# Substitutions in a nanobody against a DsrE/DsrF-like protein

A lone tyrosine, set in a helix between a leucine and a loop glutamate, distinguishes the site considered here. The target is a DsrE/DsrF-like family protein from Succinivibrionaceae, possibly one domain of it, and the binder is a 120-residue nanobody (VHH). All structures and effects on binding are computed by structure prediction rather than measured.

Target sequence: MILIVISSSPVIDNLYEQGIETALNLADAEIDVSVLIEGEFLNCVEANPQCTGAKKLGQCKLYEVSVYSQSKVDLPFVKAIDTANLQQQASKIVVF

Starting nanobody: QVQLVESGGGLVQAGGSLRLSCAASGSTSNIYLMGWYRQAPGKQREVVATSLSIGRLKYADSVKGRFTISRDNDKNTVDLQMNNLKPEDTADYYCRAEVRLTDYLFSDYWGQGTQVTVSS

The predicted pose of the binder on its target:
Amino acid sequence: MILIVISSSPVIDNLYEQGIETALNLADAEIDVSVLIEGEFLNCVEANPQCTGAKKLGQCKLYEVSVYSQSKVDLPFVKAIDTANLQQQASKIVVF
Amino acid sequence: QVQLVESGGGLVQAGGSLRLSCAASGSTSNIYLMGWYRQAPGKQREVVATSLSIGRLKYADSVKGRFTISRDNDKNTVDLQMNNLKPEDTADYYCRAEVRLTDYLFSDYWGQGTQVTVSS
Repeated sequence: MILIVISSSPVIDNLYEQGIETALNLADAEIDVSVLIEGEFLNCVEANPQCTGAKKLGQCKLYEVSVYSQSKVDLPFVKAIDTANLQQQASKIVVF
Repeated sequence: QVQLVESGGGLVQAGGSLRLSCAASGSTSNIYLMGWYRQAPGKQREVVATSLSIGRLKYADSVKGRFTISRDNDKNTVDLQMNNLKPEDTADYYCRAEVRLTDYLFSDYWGQGTQVTVSS
């Protein structure tokens, strides 16, 4: 499984969009991929669950790409999980 | 609200074929996934096959090469052609649809199920 980590602030730049699009492209190629949100991206989602960054995350559902977080957020499609186990399962980790 | 109605279940001998059909009605414009799930007595419900509106099809390993899912987005129907049926395919088969309600909210809907019994 490839793990795409989205950690950059969605209000400063569009790096998070590139990370999510990478995950969608991998899923479209039938590659096993998951998304983990953390860092400044997670901070922004926690502050405003309807921010533009959270909207882009919703596209992961349309591709059956799982979205994880270390903490619970007010987005039902984001699964709170122990991220250490997720990172150990990854064959590759790419951070955006 | 989405309503799902399955049809096509029944009793068939091993090696035989059945075709299941599921029709969605109601607020169907944002259905992005339709699929078939099954549950045998005493077991957990499992995925059989799914069709994403983006065109991707997925099959459980146990049915690959024997089952074919097809979807008509204009009619909001999904069919499951089941060939070379085995007794272990005996289960209640459920249609599922997943809908994007908003940019951030999703919901799923289930049919009432149709019984498939494969005799040896």

Both chains are numbered sequentially, without an antibody numbering scheme. Each variant is built on and compared with the template, meaning the best design so far. The first template is the starting nanobody, which cannot be placed on the target with confidence.

## 1. D103Q

The D103Q variant is predicted to perform worse against the target than the template. The substitution removes a negative charge from CDR3, but neither design docks reliably, so no contact explains the difference. D103 is retained.

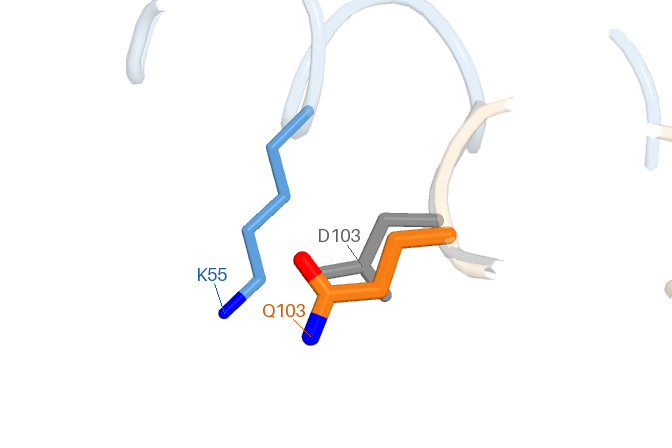
D103Q near target K55, with the old side chain in gray, the new one in orange and target residues in blue, as in all close-ups. Throughout, dashed lines are the polar contacts of just the one model drawn; the text follows the consensus of the predictions, so the two can differ.

## 2. Y104V

For this binder, Y104V is predicted to help binding greatly. With tyrosine at this CDR3 position the complex is uncertain, whereas valine settles against target A54, K55 and L75. A compact, branched side chain plausibly suits the nonpolar surface formed by alanine, leucine and the lysine's carbon chain. This variant becomes the template.

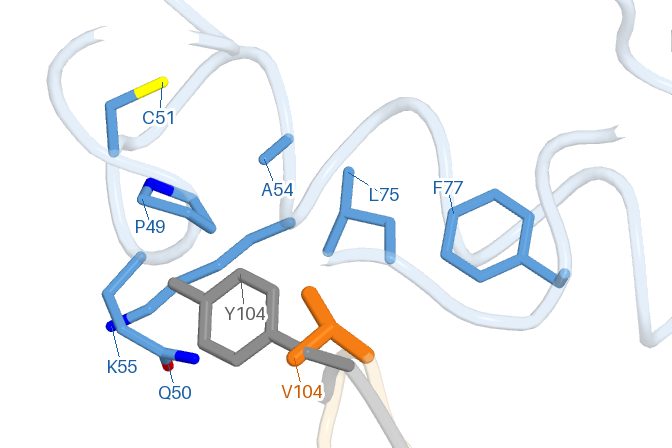
Y104V with target P49, Q50, A54, K55, L75 and F77.

## 3. L52F

L52F, in CDR2, strongly disfavors binding in the prediction. Leucine rests against target Y63 and E64, and with phenylalanine the nanobody no longer has a dependable placement. Both side chains are hydrophobic, so the larger, rigid ring is probably the wrong shape for this spot. L52 stays.

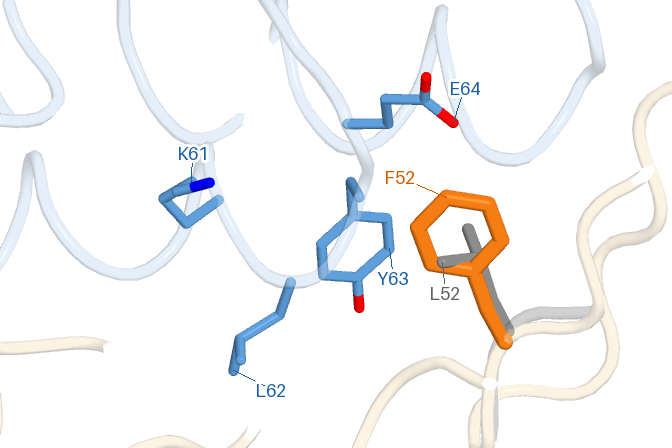
L52F with target K61, L62, Y63 and E64.

## 4. L52A/D103S

It would seem that L52A/D103S leaves predicted affinity lower. Alanine in CDR2 gives up the leucine's contacts with target Y63 and E64 and only grazes L62. Serine in CDR3 touches target K55 as aspartate does, and binder T50 gains a hydrogen bond to target E64. Lost packing at position 52 is a likely cost, although the two substitutions are not separated. Neither is kept.

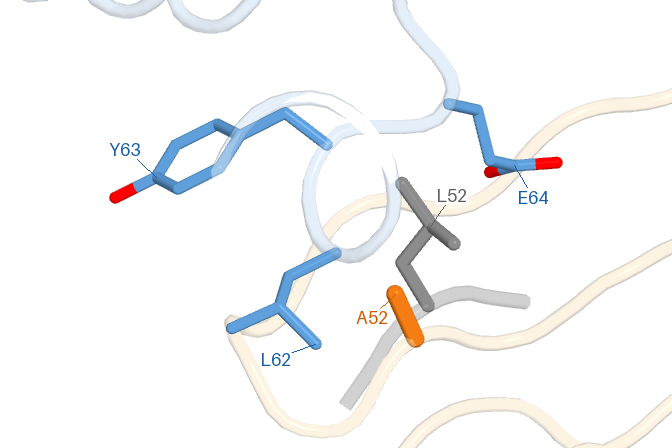
L52A with target L62, Y63 and E64.

## 5. Y32T

The Y32T variant performs far worse than the template in the model. Y32, in CDR1, lies against target K61 and L62, and threonine leaves the binding arrangement unresolved. Its short side chain presumably cannot cover the nonpolar parts of these helical residues as a ring does. The template is unchanged.

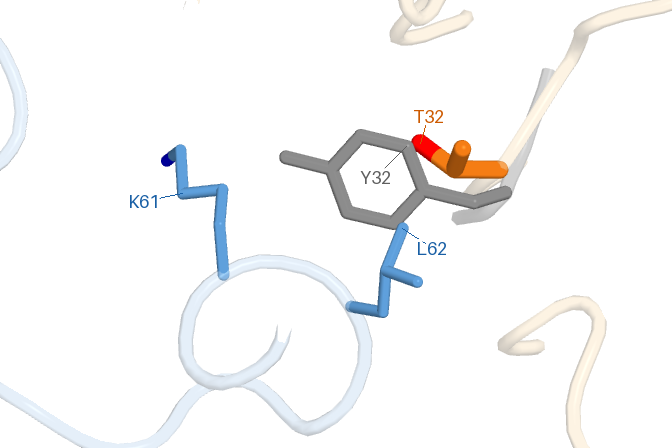
Y32T with target K61 and L62.

## 6. Y32Q

Y32Q is expected to hinder binding severely. Glutamine is longer than threonine, yet it too yields no reliable complex in place of the tyrosine's packing against target K61 and L62. Reach and hydrogen-bonding capacity appear to be poor substitutes for a broad aromatic face. Y32 is retained.

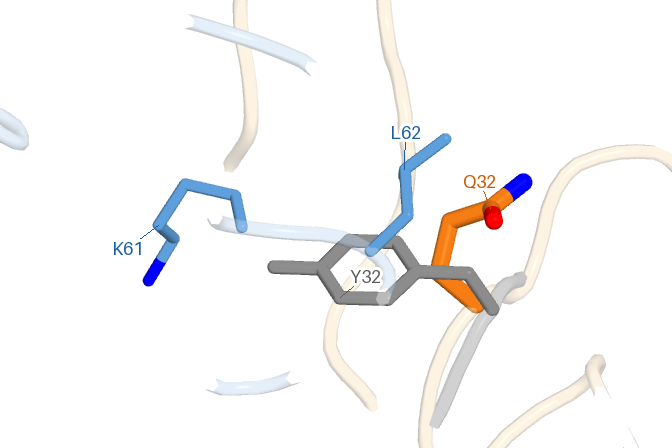
Y32Q, laid onto the template's pose, with target K61 and L62.

## 7. T50K

T50K, in CDR2, favors modelled binding to the target. Threonine makes only marginal contact with target E64, while the longer, positively charged lysine forms a salt bridge with it. That pairing is the likely source of the gain, and the variant becomes the template.

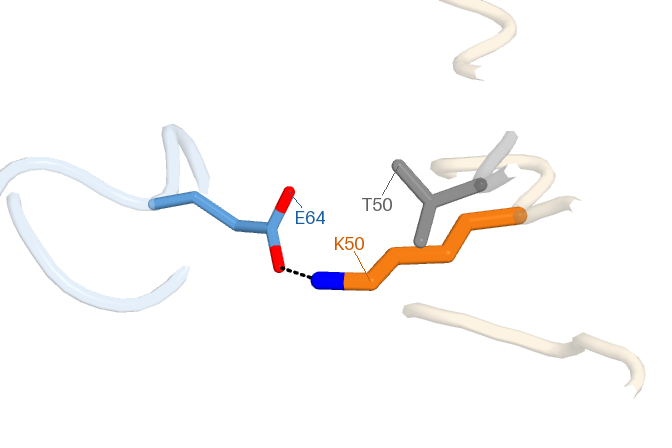
T50K with target E64.

## 8. F106R

F106R appears to leave computed affinity much lower. F106, in CDR3, nestles against target G58, K61 and F77, and no credible docking remains with arginine. Glycine leaves room on a helix surface for a flat ring, whereas arginine would bring positive charge into a largely nonpolar spot beside a lysine. F106 stays.

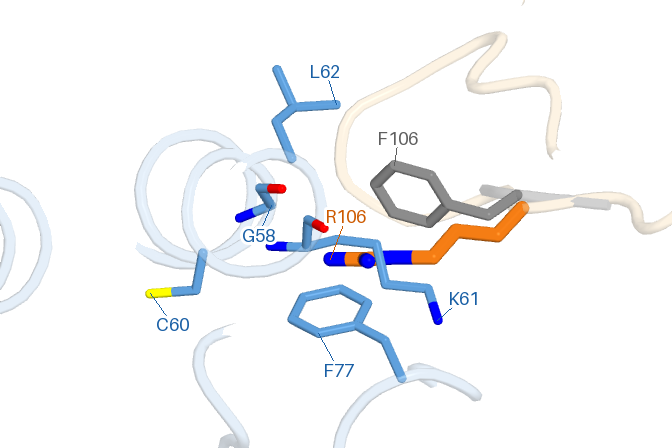
F106R, laid onto the template's pose, with target G58, K61, L62 and F77.

## 9. S53R

The S53R variant is predicted to perform on par with the template. Neither serine nor arginine at this CDR2 position touches the target consistently, which may be why so large a change is tolerated. Elsewhere, binder L105 loses contact with target P76 at no evident cost. The substitution is not adopted.

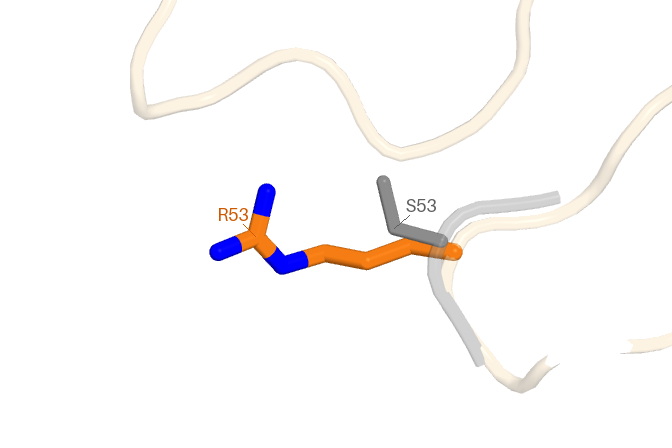
S53R, with no target residue close enough to be drawn.

## 10. V104H/F106I

V104H/F106I is computed to hinder binding greatly. In the template's CDR3, V104 meets target A54, K55 and L75, and F106 meets G58, K61 and F77; the variant cannot be positioned reliably. Histidine adds bulk and polarity at one position and isoleucine removes the ring at the other, so either or both could be responsible. Both are discarded.

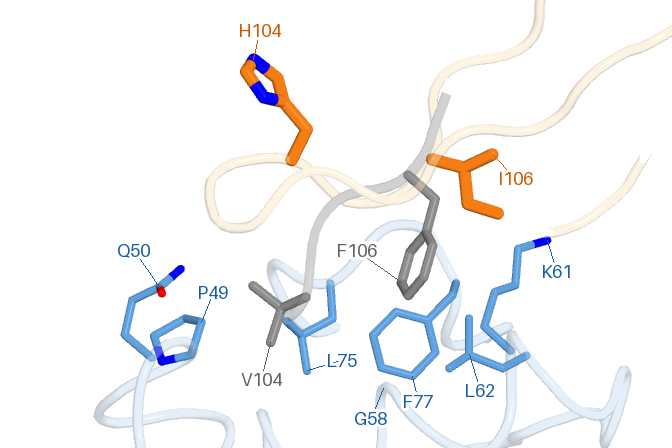
V104H/F106I, laid onto the template's pose, with target Q50, G58, K61, L62, L75 and F77.

## 11. D103E/V104G

D103E/V104G, in CDR3, strongly disfavors predicted binding. The template's contacts, D103 with target K55 and V104 with A54, K55 and L75, give way to an uncertain complex. Glutamate preserves the charge, while glycine removes the nonpolar side chain and loosens the backbone. Glycine is therefore the likelier cause, though it is not tested alone. The template stands.

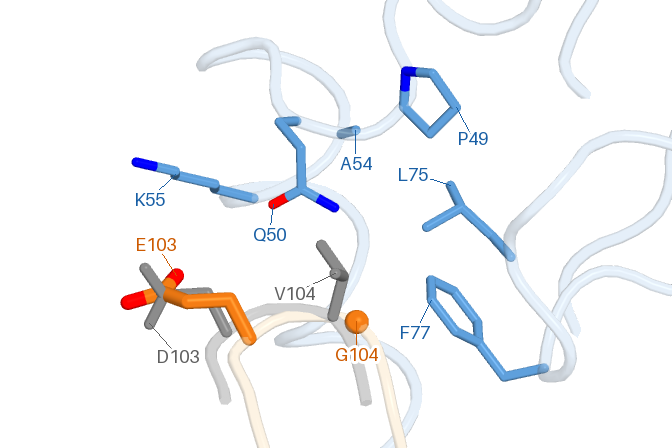
D103E/V104G with target A54, K55, L75 and F77.

## 12. R56K

It would seem that R56K leaves modelled affinity about where it was. In CDR2, arginine hydrogen-bonds to the backbone of target A27 and leans on E30. Lysine instead contacts D28, hydrogen-bonds to its backbone and forms a salt bridge with E30, while binder L105 loses touch with target P76. This acidic patch seems to accept either long cation. R56 is kept.

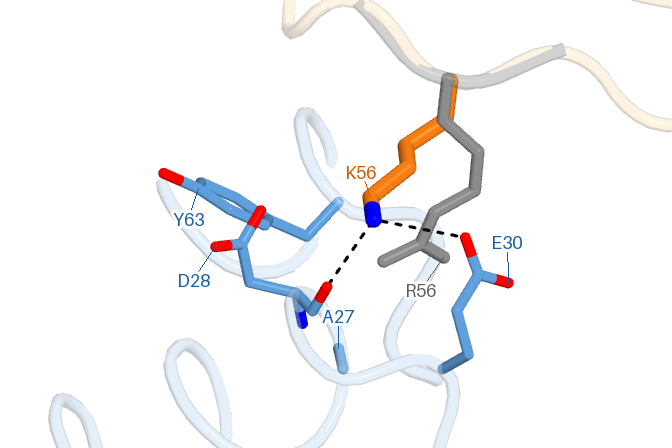
R56K with target A27, D28, E30 and Y63.

## 13. L33V/L52R

The L33V/L52R variant is expected to perform worse than the template. Shortening L33 in CDR1 removes its steady contact with target E64. In CDR2, arginine trades the leucine's packing against target Y63 and E64 for a salt bridge to E64, and binder K58 loses its own bridge to that glutamate. The new ion pair may merely displace an existing one while packing is lost, but the individual effects are unresolved. Neither substitution is retained.

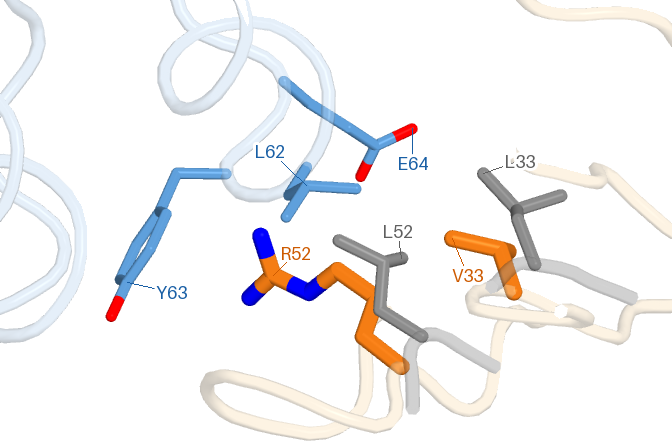
L33V/L52R with target L62, Y63 and E64.

## 14. I54Q/R100Q

For this binder, I54Q/R100Q is predicted to help binding. Q54, in CDR2, preserves the isoleucine's contact with target Y63 and adds a hydrogen bond to the backbone of L62. Q100, in CDR3, rests against target L62 as arginine does. Binder R56 also gains packing with target A27 and a hydrogen bond to the Y63 backbone, and binder F106 now reaches L62.

The backbone bonds may contribute, as may removing a positive charge near target K61, but neither substitution can be credited alone. Both pass into the new template.

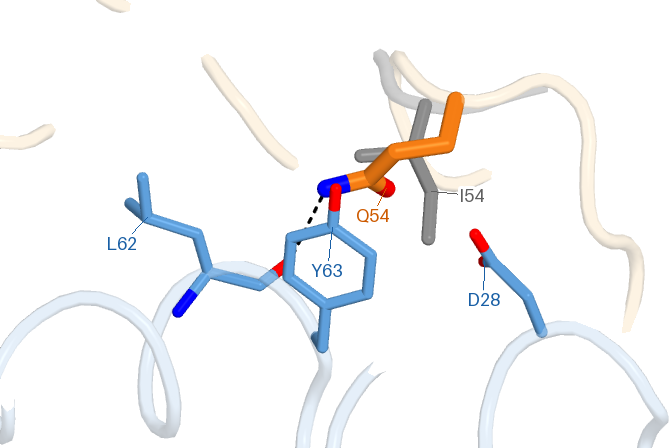
I54Q with target D28, L62 and Y63.

## 15. V104Y

V104Y, which restores the original CDR3 residue, strongly disfavors binding in the model. Tyrosine keeps the valine's contacts with target A54, K55 and L75, and also touches Q50 and hydrogen-bonds to its backbone. Binder D103 gains a salt bridge to target K55, but binder E98 loses one to K61.

These contacts alone do not explain so large a drop. The ring may shift CDR3 from its preferred seat, which would also fit the outcome of variant 2. V104 stays.

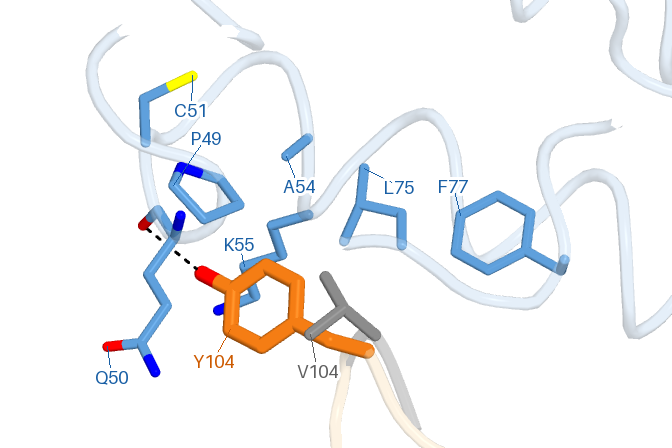
V104Y with target Q50, A54, K55, L75 and F77.

## 16. Y32F

Y32F seems to leave predicted affinity essentially unchanged. Phenylalanine in CDR1 lies against target K61 and L62 just as tyrosine does. Together with the threonine and glutamine variants, this suggests that the ring matters and the hydroxyl is dispensable. The template keeps Y32.

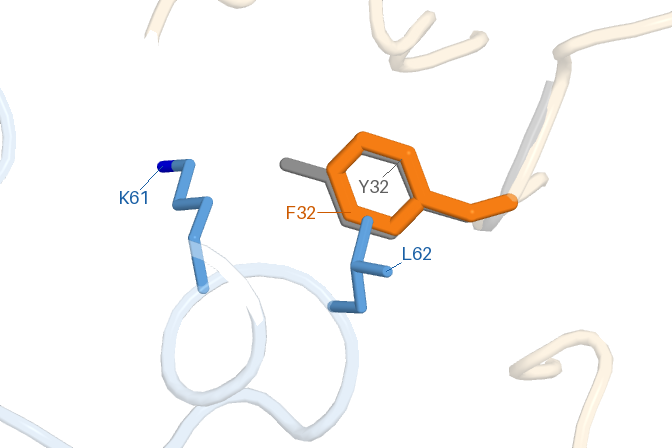
Y32F with target K61 and L62.

## 17. D103A

The D103A variant performs on par with the template in the prediction. Alanine maintains the CDR3 contact with target K55, so the carboxylate appears unnecessary here. The loss with D103Q, seen in a different and uncertainly docked background, is therefore hard to ascribe to charge alone. D103 is retained.

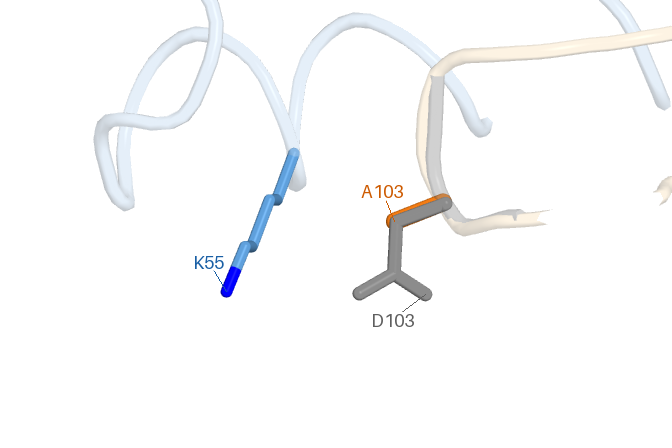
D103A with target K55.

## 18. F106E

F106E is computed to hinder binding severely. The CDR3 phenylalanine contacts target G58, K61, L62 and F77, and with glutamate no trustworthy complex emerges, despite the possibility of pairing with K61. Since both charges fare badly here, the position most likely needs nonpolar packing. F106 stays.

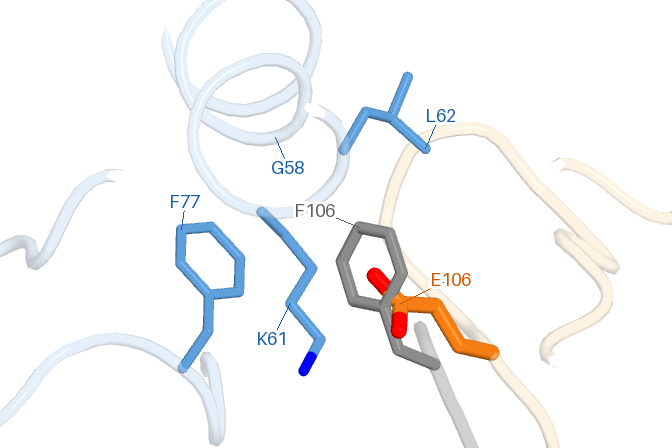
F106E with target G58, K61, L62 and F77.

## 19. L33W/D103L

L33W/D103L strongly disfavors predicted binding. In the template, L33 in CDR1 touches target E64 and D103 in CDR3 touches K55, whereas the variant's placement is unresolved. Tryptophan may crowd the binder residues gathered around E64, although an effect of leucine at 103 cannot be excluded. Neither is adopted.

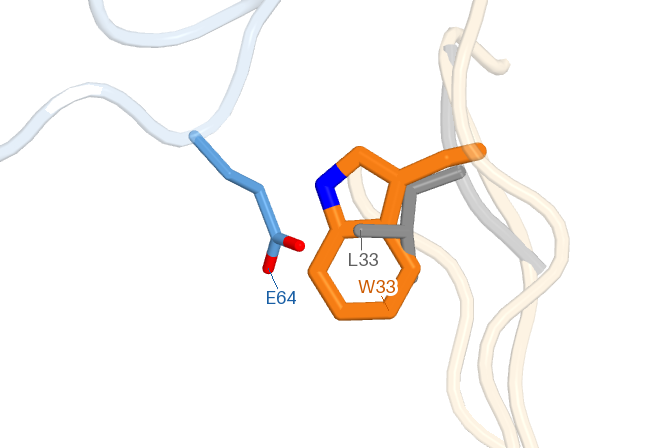
L33W, laid onto the template's pose, with target E64.

## Final design

The best design overall is variant 14, carrying T50K/I54Q/R100Q/Y104V. It is predicted to bind far better than the starting nanobody, and its interface is modelled with confidence.

Final sequence: QVQLVESGGGLVQAGGSLRLSCAASGSTSNIYLMGWYRQAPGKQREVVAKSLSQGRLKYADSVKGRFTISRDNDKNTVDLQMNNLKPEDTADYYCRAEVQLTDVLFSDYWGQGTQVTVSS

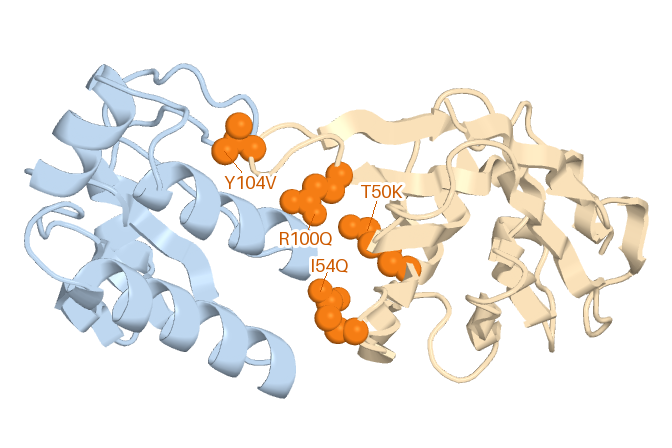
The whole final complex, with the target in pale blue, the binder in pale orange and side chains that differ from the start as orange spheres.

## What the target asks of a binder

The predictions favor well-fitted nonpolar side chains along the target's helical surface. Binder position 104 does best with a compact valine against target A54, K55 and L75. Position 106 favors phenylalanine against G58, K61, L62 and F77, and position 32 an aromatic ring, tyrosine or phenylalanine, against K61 and L62. At 52, leucine is the best residue tried against Y63 and E64.

Around this core, the predictions favor complementary polar groups. Target E64 pairs with binder K50 and K58, with L33 alongside and the like-charged binder E98 close by; E98 itself bridges to target K61. The target's acidic D28/E30 patch accepts arginine or lysine at 56. Glutamines at 54 and 100 are favored as a pair, with Q54 bonding to the target's L62 backbone. Position 53 tolerates arginine, and 103 tolerates alanine.

The predictions argue against tyrosine at 104, phenylalanine at 52, either charge at 106, and threonine or glutamine at 32. Changes at 33 fare poorly too, though only paired substitutions test them. An added hydrogen bond or salt bridge does not ensure better predicted binding when it comes at the expense of packing or of an existing ion pair.